# Side-chain swaps in a minibinder against a DUF4351 domain-containing protein

A phenylalanine stood out at one end of the binding site, where it formed a nonpolar patch with a methionine, an isoleucine and a leucine. It belonged to the target, a DUF4351 domain-containing protein from Nostocales, whose helices presented both hydrophobic and charged side chains.

Target sequence: MEVLAGLRFEKDLVRQFLREDIMKESVIYQDIVQKEALKMINRQIKKRFGDVNDPLMTKIRNLSADDLEDLGEALFDFYEVADLVTWLNQKVSN

Starting binder sequence: SKEEEEVLEFLKKDVRRLELIARFALLNVKDPDFDVDLMIRAAETIIEDAKKAYRLGFEDPEKAKEIIKRGEELRKAFEEIKKLREQ

Backbone model:
Amino acid sequence: MEVLAGLRFEKDLVRQFLREDIMKESVIYQDIVQKEALKMINRQIKKRFGDVNDPLMTKIRNLSADDLEDLGEALFDFYEVADLVTWLNQKVSN
Amino acid sequence: SKEEEEVLEFLKKDVRRLELIARFALLNVKDPDFDVDLMIRAAETIIEDAKKAYRLGFEDPEKAKEIIKRGEELRKAFEEIKKLREQ
């Protein structure tokens, strides 16, 4: 019983350390991935709709990682820049 | 535990974001600003972390297995993009 309890205690410490280590790595990779996604989304917007004005670009740069992900999915359904404006205005109103 | 679910949720979100990047990269394979090697390393790190979580019994083990599978598919996709860029 004590040996099994000791093994469980050591396993719990290893699990805690791993949780903390993975979380630190995930934060680092979220920043890298978000910057790359922003670059690719901006290129698709420019390719499809031309240069967009600075207020729209600022809204896109200020999106959370989750909202940027949602924009990436929605972009495949946009036909014109007005679709982008409508989508962004819906996110800002929250 | 709640903390372990949060860790796996962050890894799953990273996988989804890399999947979006891969989809966009396939639309413009020759993009000179795309760092495919960095994306491969990111996918490998996520796979490694998900495997550690699975081996150590994180809740939820099926989510960890899902992340591993999707991460390996991502690594293959970015490796293929890298090969296409070299053509």

The 87-residue binder met the target through its first two helices and the adjoining loops. All structures and binding changes described here were computed from models of the interface, not measured. Each variant was made from, and compared with, the best design at that point, called the parent.

## 1. Asp49→Asn

Applied to the starting design, Asp49→Asn was predicted to favor binding. On binder helix 2, Asp49 had rested against target Ile22 with its negative charge close to that of target Glu25. Asparagine kept the Ile22 contact and hydrogen-bonded to Glu25. A neutral amide of similar size probably turned a repulsion into an attraction. The swap was carried forward.

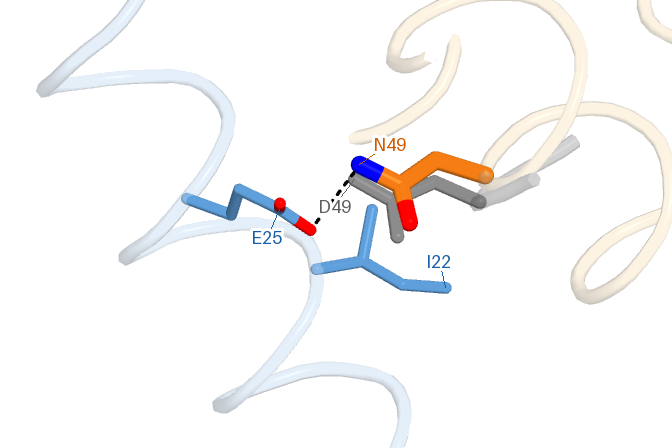
Asp49→Asn, with the old side chain in gray, the new one in orange, and target Ile22 and Glu25 in blue. Only one of the repeated predictions is pictured each time, with dashes for its possible hydrogen bonds; some don't hold up in repeat predictions, and the text doesn't count them.

## 2. Glu4→Lys

Versus the parent, the Glu4→Lys variant was predicted to be the weaker binder. Near the start of binder helix 1, Glu4 had formed salt bridges with target Arg15 and Arg19. Lysine gave these up and brought a positive charge close to Arg15, so repulsion from this basic patch was a plausible cause. The parent was retained.

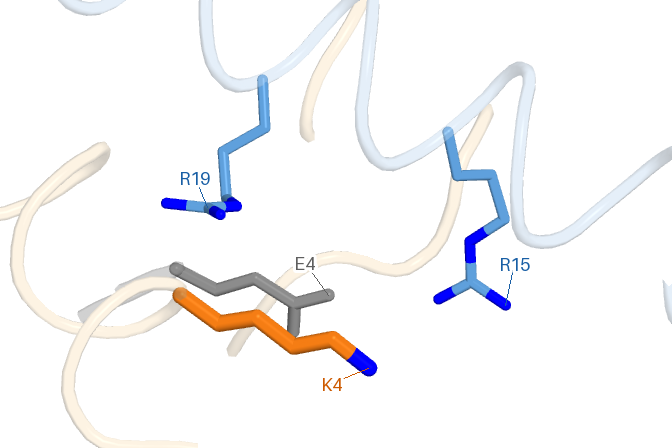
Glu4→Lys beside target Arg15 and Arg19.

## 3. Lys13→Gln + Arg17→Met

Lys13→Gln + Arg17→Met emerged as a predicted winner for binding the target. On binder helix 1, Gln13 replaced a salt bridge to target Asp66 with hydrogen bonds to target Gln30 and Asp66. Met17 gave up the arginine's salt bridge to target Glu69 and contact with Gln34, but still lay against target Val33 and Glu69 and also reached Ala37 and Ala65. A flexible nonpolar chain may have suited these small hydrophobic residues, although neither swap was tested alone. Both were kept.

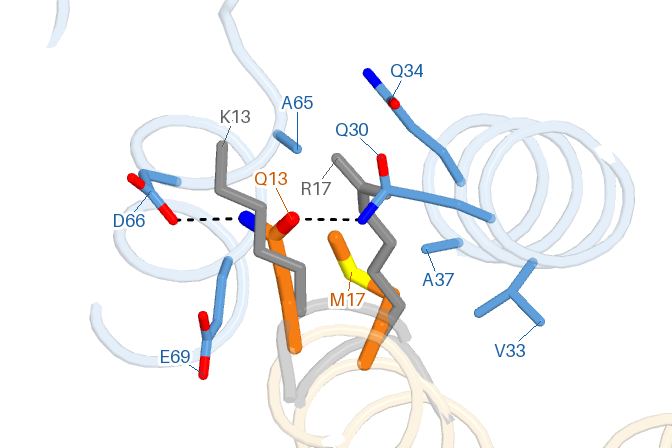
Lys13→Gln + Arg17→Met among target Gln30, Val33, Ala37, Ala65, Asp66 and Glu69.

## 4. Leu18→Asn + Asp35→Asn

For the Leu18→Asn + Asp35→Asn variant, the modelled interface bound worse. Binder Leu18, on helix 1, had packed against target Val33, which asparagine only grazed. In the binder loop, Asn35 gained a backbone hydrogen bond with target Glu36. The loss of hydrophobic contact may have outweighed that bond, but the two effects were not separated. Neither swap was kept.

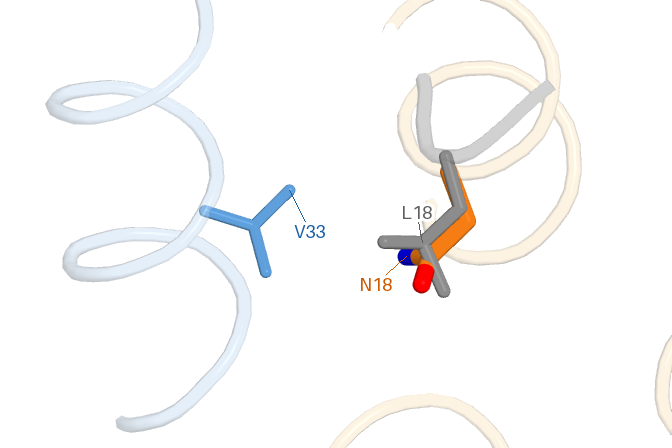
Leu18→Asn next to target Val33.

## 5. Ile21→Trp

In silico, Ile21→Trp lowered the expected affinity sharply. Ile21, on binder helix 1, had nestled among target Val33, Glu36, Ala37 and Met40. Tryptophan hydrogen-bonded to the Val33 backbone but no longer packed against Ala37 or Met40, and binder Met17 also lost target Ala37. The indole was probably too bulky for this central position, and the swap was discarded.

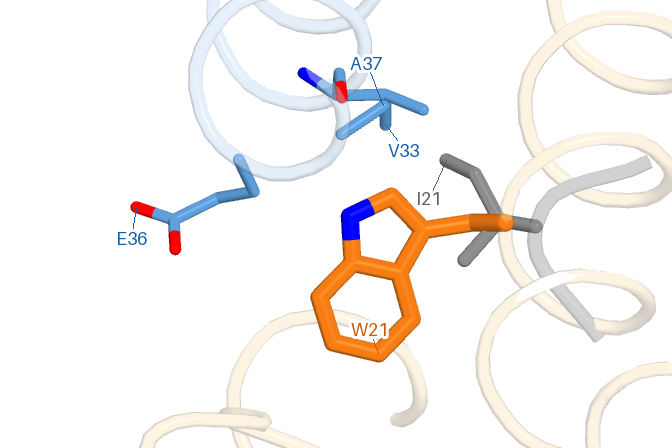
Ile21→Trp with target Val33, Glu36 and Ala37, the old binder laid onto the new pose.

## 6. Pro32→Val

Bearing Pro32→Val, the binder was predicted to hold the target with about the same strength. Neither residue made a lasting target contact from this position in the binder loop, which probably explained the indifference. A new contact between binder Leu20 and target Glu73 brought no evident benefit, and proline stayed.

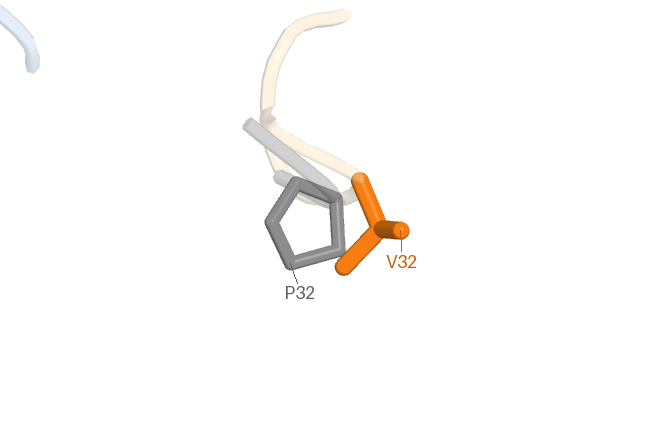
Pro32→Val, with no target residue close enough to be drawn.

## 7. Leu27→Ala + Leu56→Ala

Applied to the parent, Leu27→Ala + Leu56→Ala was computed to be roughly binding-neutral. Shortening binder residue 27, on helix 1, removed its contact with target Phe76. Shortening residue 56, on helix 2, removed its contact with target Leu18 but preserved a backbone hydrogen bond to target Arg15. Binder Phe58 now touched target Leu18, perhaps compensating. The swaps were not adopted.

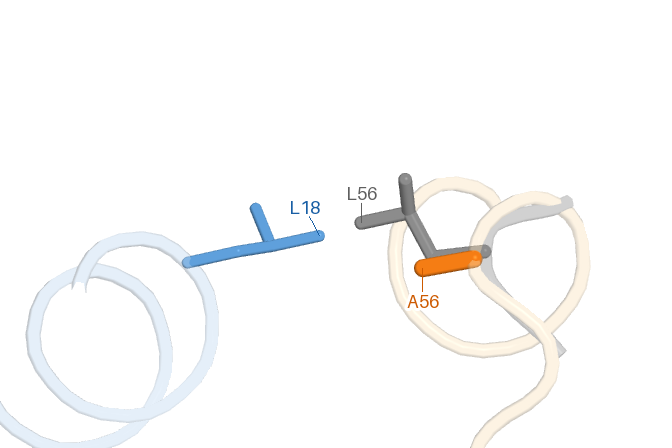
Leu56→Ala beside target Leu18.

## 8. Asp33→Glu

Versus the parent, the Asp33→Glu variant was the stronger binder in the prediction. In the binder loop, Asp33 had made a backbone hydrogen bond with target Lys39. Glutamate instead lay against target Arg43 and formed a salt bridge with it. The extra methylene probably gave the same charge a better reach toward the arginine. This variant became the parent.

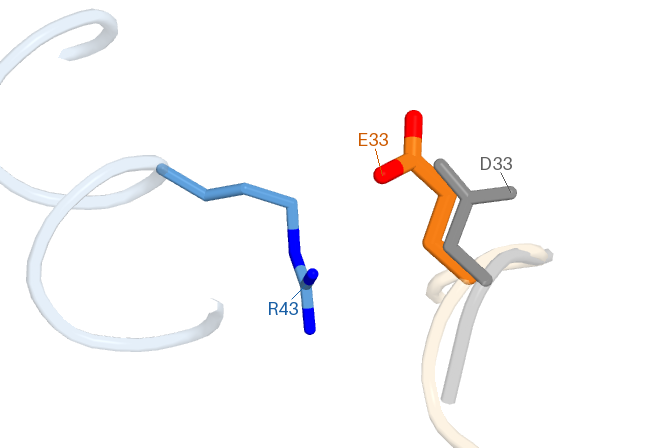
Asp33→Glu next to target Arg43.

## 9. Phe10→Asn

Phe10→Asn came out as essentially neutral for predicted binding. On binder helix 1, the phenyl ring had covered target Met23, Ser26, Val27 and Gln30, whereas asparagine touched only Gln30 and hydrogen-bonded to it. The contacts did not readily explain why so much packing could be given up at no clear cost. Phe10 remained.

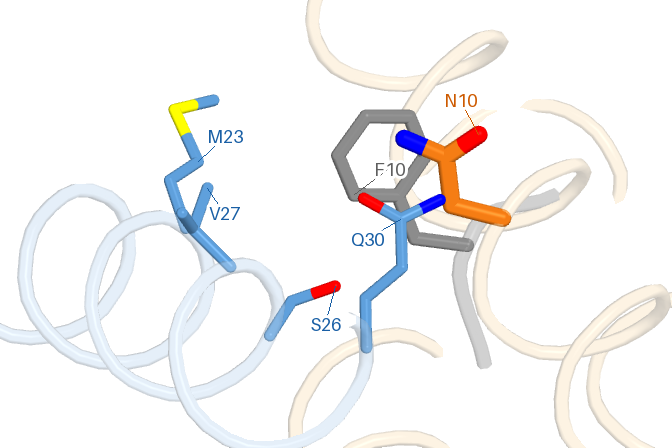
Phe10→Asn with target Met23, Ser26, Val27 and Gln30.

## 10. Ala25→Met + Met39→Phe

For the Ala25→Met + Met39→Phe variant, the modelled interface bound far worse. On binder helix 1, Met25 pressed against target Met40, which alanine had scarcely reached. On helix 2, Phe39 contacted target Glu36 as methionine had. The binder shifted on the target, its Asp14 losing target Gln30 and its Arg16 no longer packing against target Glu69. Added bulk at either position may have displaced it. Both swaps were dropped.

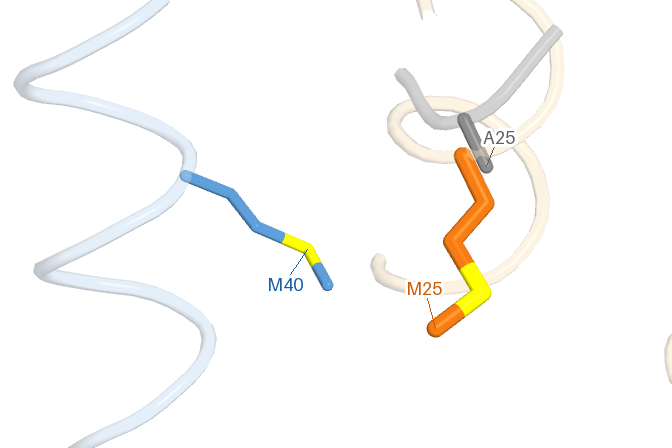
Ala25→Met beside target Met40.

## 11. Glu33→Asp + Asn49→Ser

In silico, Glu33→Asp + Asn49→Ser reduced the expected affinity. Returning binder loop residue 33 to aspartate removed its salt bridge to target Arg43, undoing the swap of variant 8. On binder helix 2, the shorter Ser49 lost the hydrogen bond to target Glu25 and hardly reached target Ile22. The reversion probably contributed, while the share due to serine remained uncertain. The parent was unchanged.

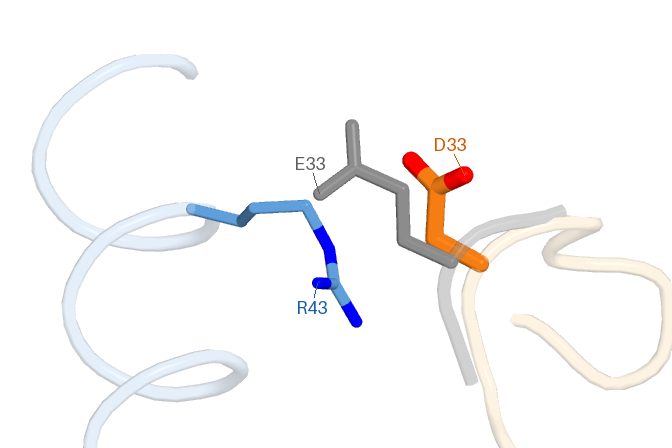
Glu33→Asp next to target Arg43.

## 12. Phe34→Tyr + Leu56→Met

Bearing Phe34→Tyr + Leu56→Met, the binder was predicted to bind less strongly. In the binder loop, Tyr34 kept target Met40 but lost target Glu36, and neighboring binder Glu33 lost its salt bridge to target Arg43. On helix 2, Met56 preserved the leucine's contacts and added packing against target Arg15. A disturbed loop was a plausible explanation, though neither swap was isolated. Neither was retained.

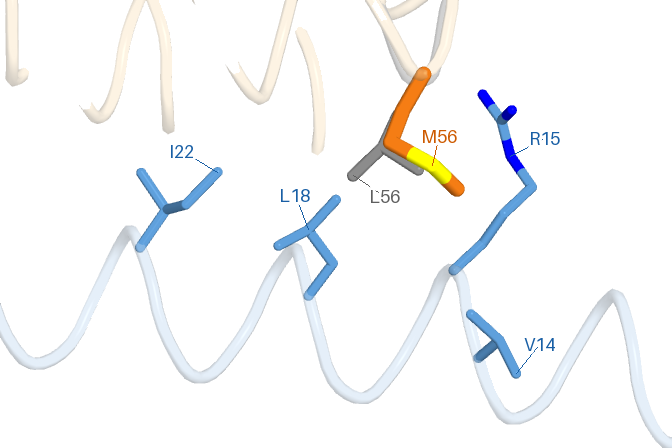
Leu56→Met among target Val14, Arg15, Leu18 and Ile22.

## 13. Arg23→Tyr + Asp31→Asn

Applied to the parent, Arg23→Tyr + Asp31→Asn strongly disfavored predicted binding. Arg23, on binder helix 1, had paired with target Glu73 and leaned on target Phe76, while Asp31 in the binder loop had paired with target Arg43. The variant could not be placed reliably on the target, so its contacts were unknown. Removing either charge, or both, may have cost it an anchor. The pair was rejected.

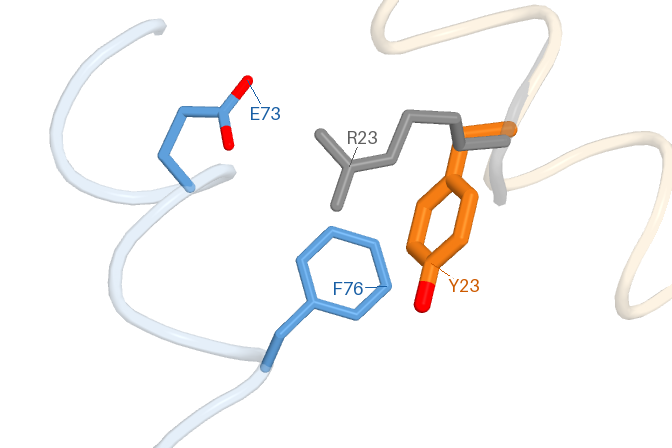
Arg23→Tyr with target Glu73 and Phe76, the variant laid onto the parent's pose.

## 14. Glu4→Ala + Leu56→Phe

Versus the parent, the Glu4→Ala + Leu56→Phe variant was predicted to bind about equally well. Ala4, on binder helix 1, lost the salt bridges to target Arg15 and Arg19. Phe56, on helix 2, made the same contacts as leucine, while binder Gly57 and Phe58 gained contacts with target Arg15. Either those gains compensated or the bridges mattered little, which would point to repulsion as the problem in variant 2. The parent stood.

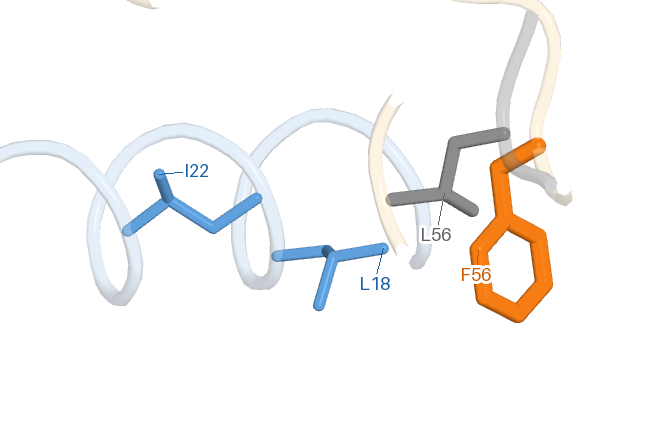
Leu56→Phe beside target Leu18 and Ile22.

## 15. Asp31→Arg

Asp31→Arg was a heavy loser in predicted binding. The swap reversed the charge of a binder loop residue that had formed a salt bridge with target Arg43, and no dependable arrangement of the complex emerged. Like variant 13, it removed this carboxylate, suggesting that the acid helped to position the binder. Arginine may also have repelled its former partner. Asp31 was kept.

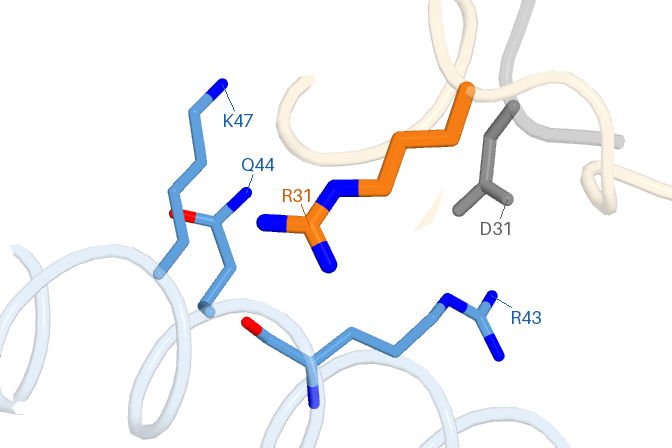
Asp31→Arg with target Arg43, Gln44 and Lys47, the variant laid onto the parent's pose.

## 16. Asp14→Ile + Thr45→Val

For the Asp14→Ile + Thr45→Val variant, the modelled interface bound better. On binder helix 1, Ile14 gave up a hydrogen bond to the backbone of target Gln30 but packed against both that residue and target Ser26. On helix 2, Val45 touched target Glu25 and Tyr29, as threonine had. Both swaps made the contact surface less polar, probably easing its removal from water, but neither could be credited alone. Both were carried forward.

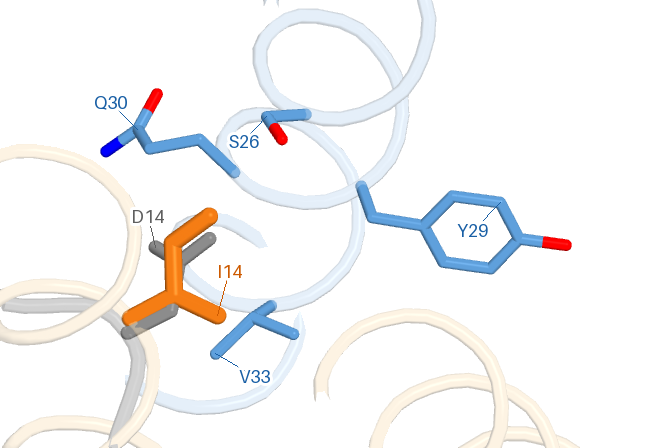
Asp14→Ile among target Ser26, Tyr29, Gln30 and Val33.

## 17. Arg16→Ser

In silico, Arg16→Ser left the expected affinity about the same. Arg16, on binder helix 1, had lain along target Glu69 and formed a salt bridge with it, whereas serine made only glancing contact. Salt bridges open to water often contribute little net energy, which may have been the case here. The swap was not taken up.

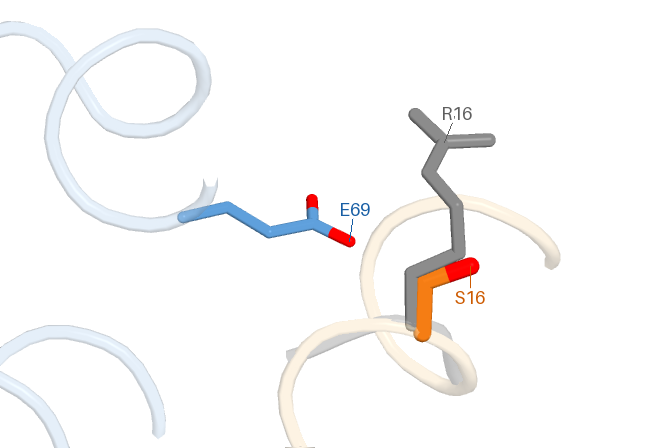
Arg16→Ser next to target Glu69.

## 18. Met39→Tyr

Bearing Met39→Tyr, the binder was computed to bind the target less strongly. From binder helix 2, tyrosine maintained contact with target Glu36 and added a hydrogen bond to it. However, binder Ile21 lost target Val33 and Met40, and binder Met17 lost target Ala37. The ring probably disturbed the central packing, an inference consistent with the phenylalanine in variant 10. Methionine was retained.

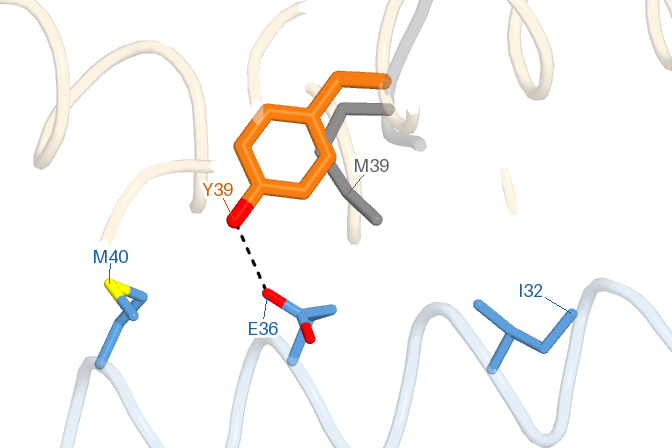
Met39→Tyr with target Ile32, Glu36 and Met40.

## The final design and what the target favored

The best design was variant 16, which carried Lys13→Gln + Asp14→Ile + Arg17→Met + Asp33→Glu + Thr45→Val + Asp49→Asn. It was predicted to bind far better than the starting design, and its interface was modelled with confidence.

Final binder sequence: SKEEEEVLEFLKQIVRMLELIARFALLNVKDPEFDVDLMIRAAEVIIENAKKAYRLGFEDPEKAKEIIKRGEELRKAFEEIKKLREQ

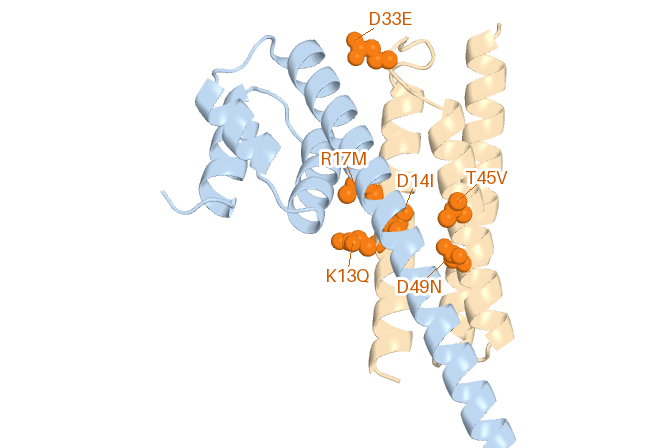
The whole final complex, with the target in pale blue, the binder in pale orange and the side chains that differ from the start as orange spheres.

The predictions favored a closely fitted nonpolar face on binder helix 1. Met17, Leu18 and Ile21 together covered the stretch around target Val33, Ala37 and Met40. Binder Phe24, which was never varied, occupied the patch formed by target Met40, Ile41, Leu75 and Phe76. Branched nonpolar residues at binder positions 14 and 45 were favored as a pair, as were glutamine at 13 and methionine at 17.

Around this core, the predictions favored an acidic binder loop facing target Arg43, with aspartate at 31 and the longer glutamate at 33. Opposite target Glu25, they preferred a neutral amide to an acid at binder position 49. Binder positions 10, 16, 27, 32 and 56 each tolerated at least one replacement, so a visible contact was not always a necessary one.

The changes to avoid, by these predictions, were added bulk near the center, particularly aromatic rings at binder positions 21 and 39, and positive charge at 4 or 31, opposite target arginines. A polar residue at binder position 18, methionine at 25 and tyrosine at 23 or 34 were also suspect, although each was tried only alongside another swap. New hydrogen bonds did not rescue predicted binding in variants that lost central hydrophobic packing.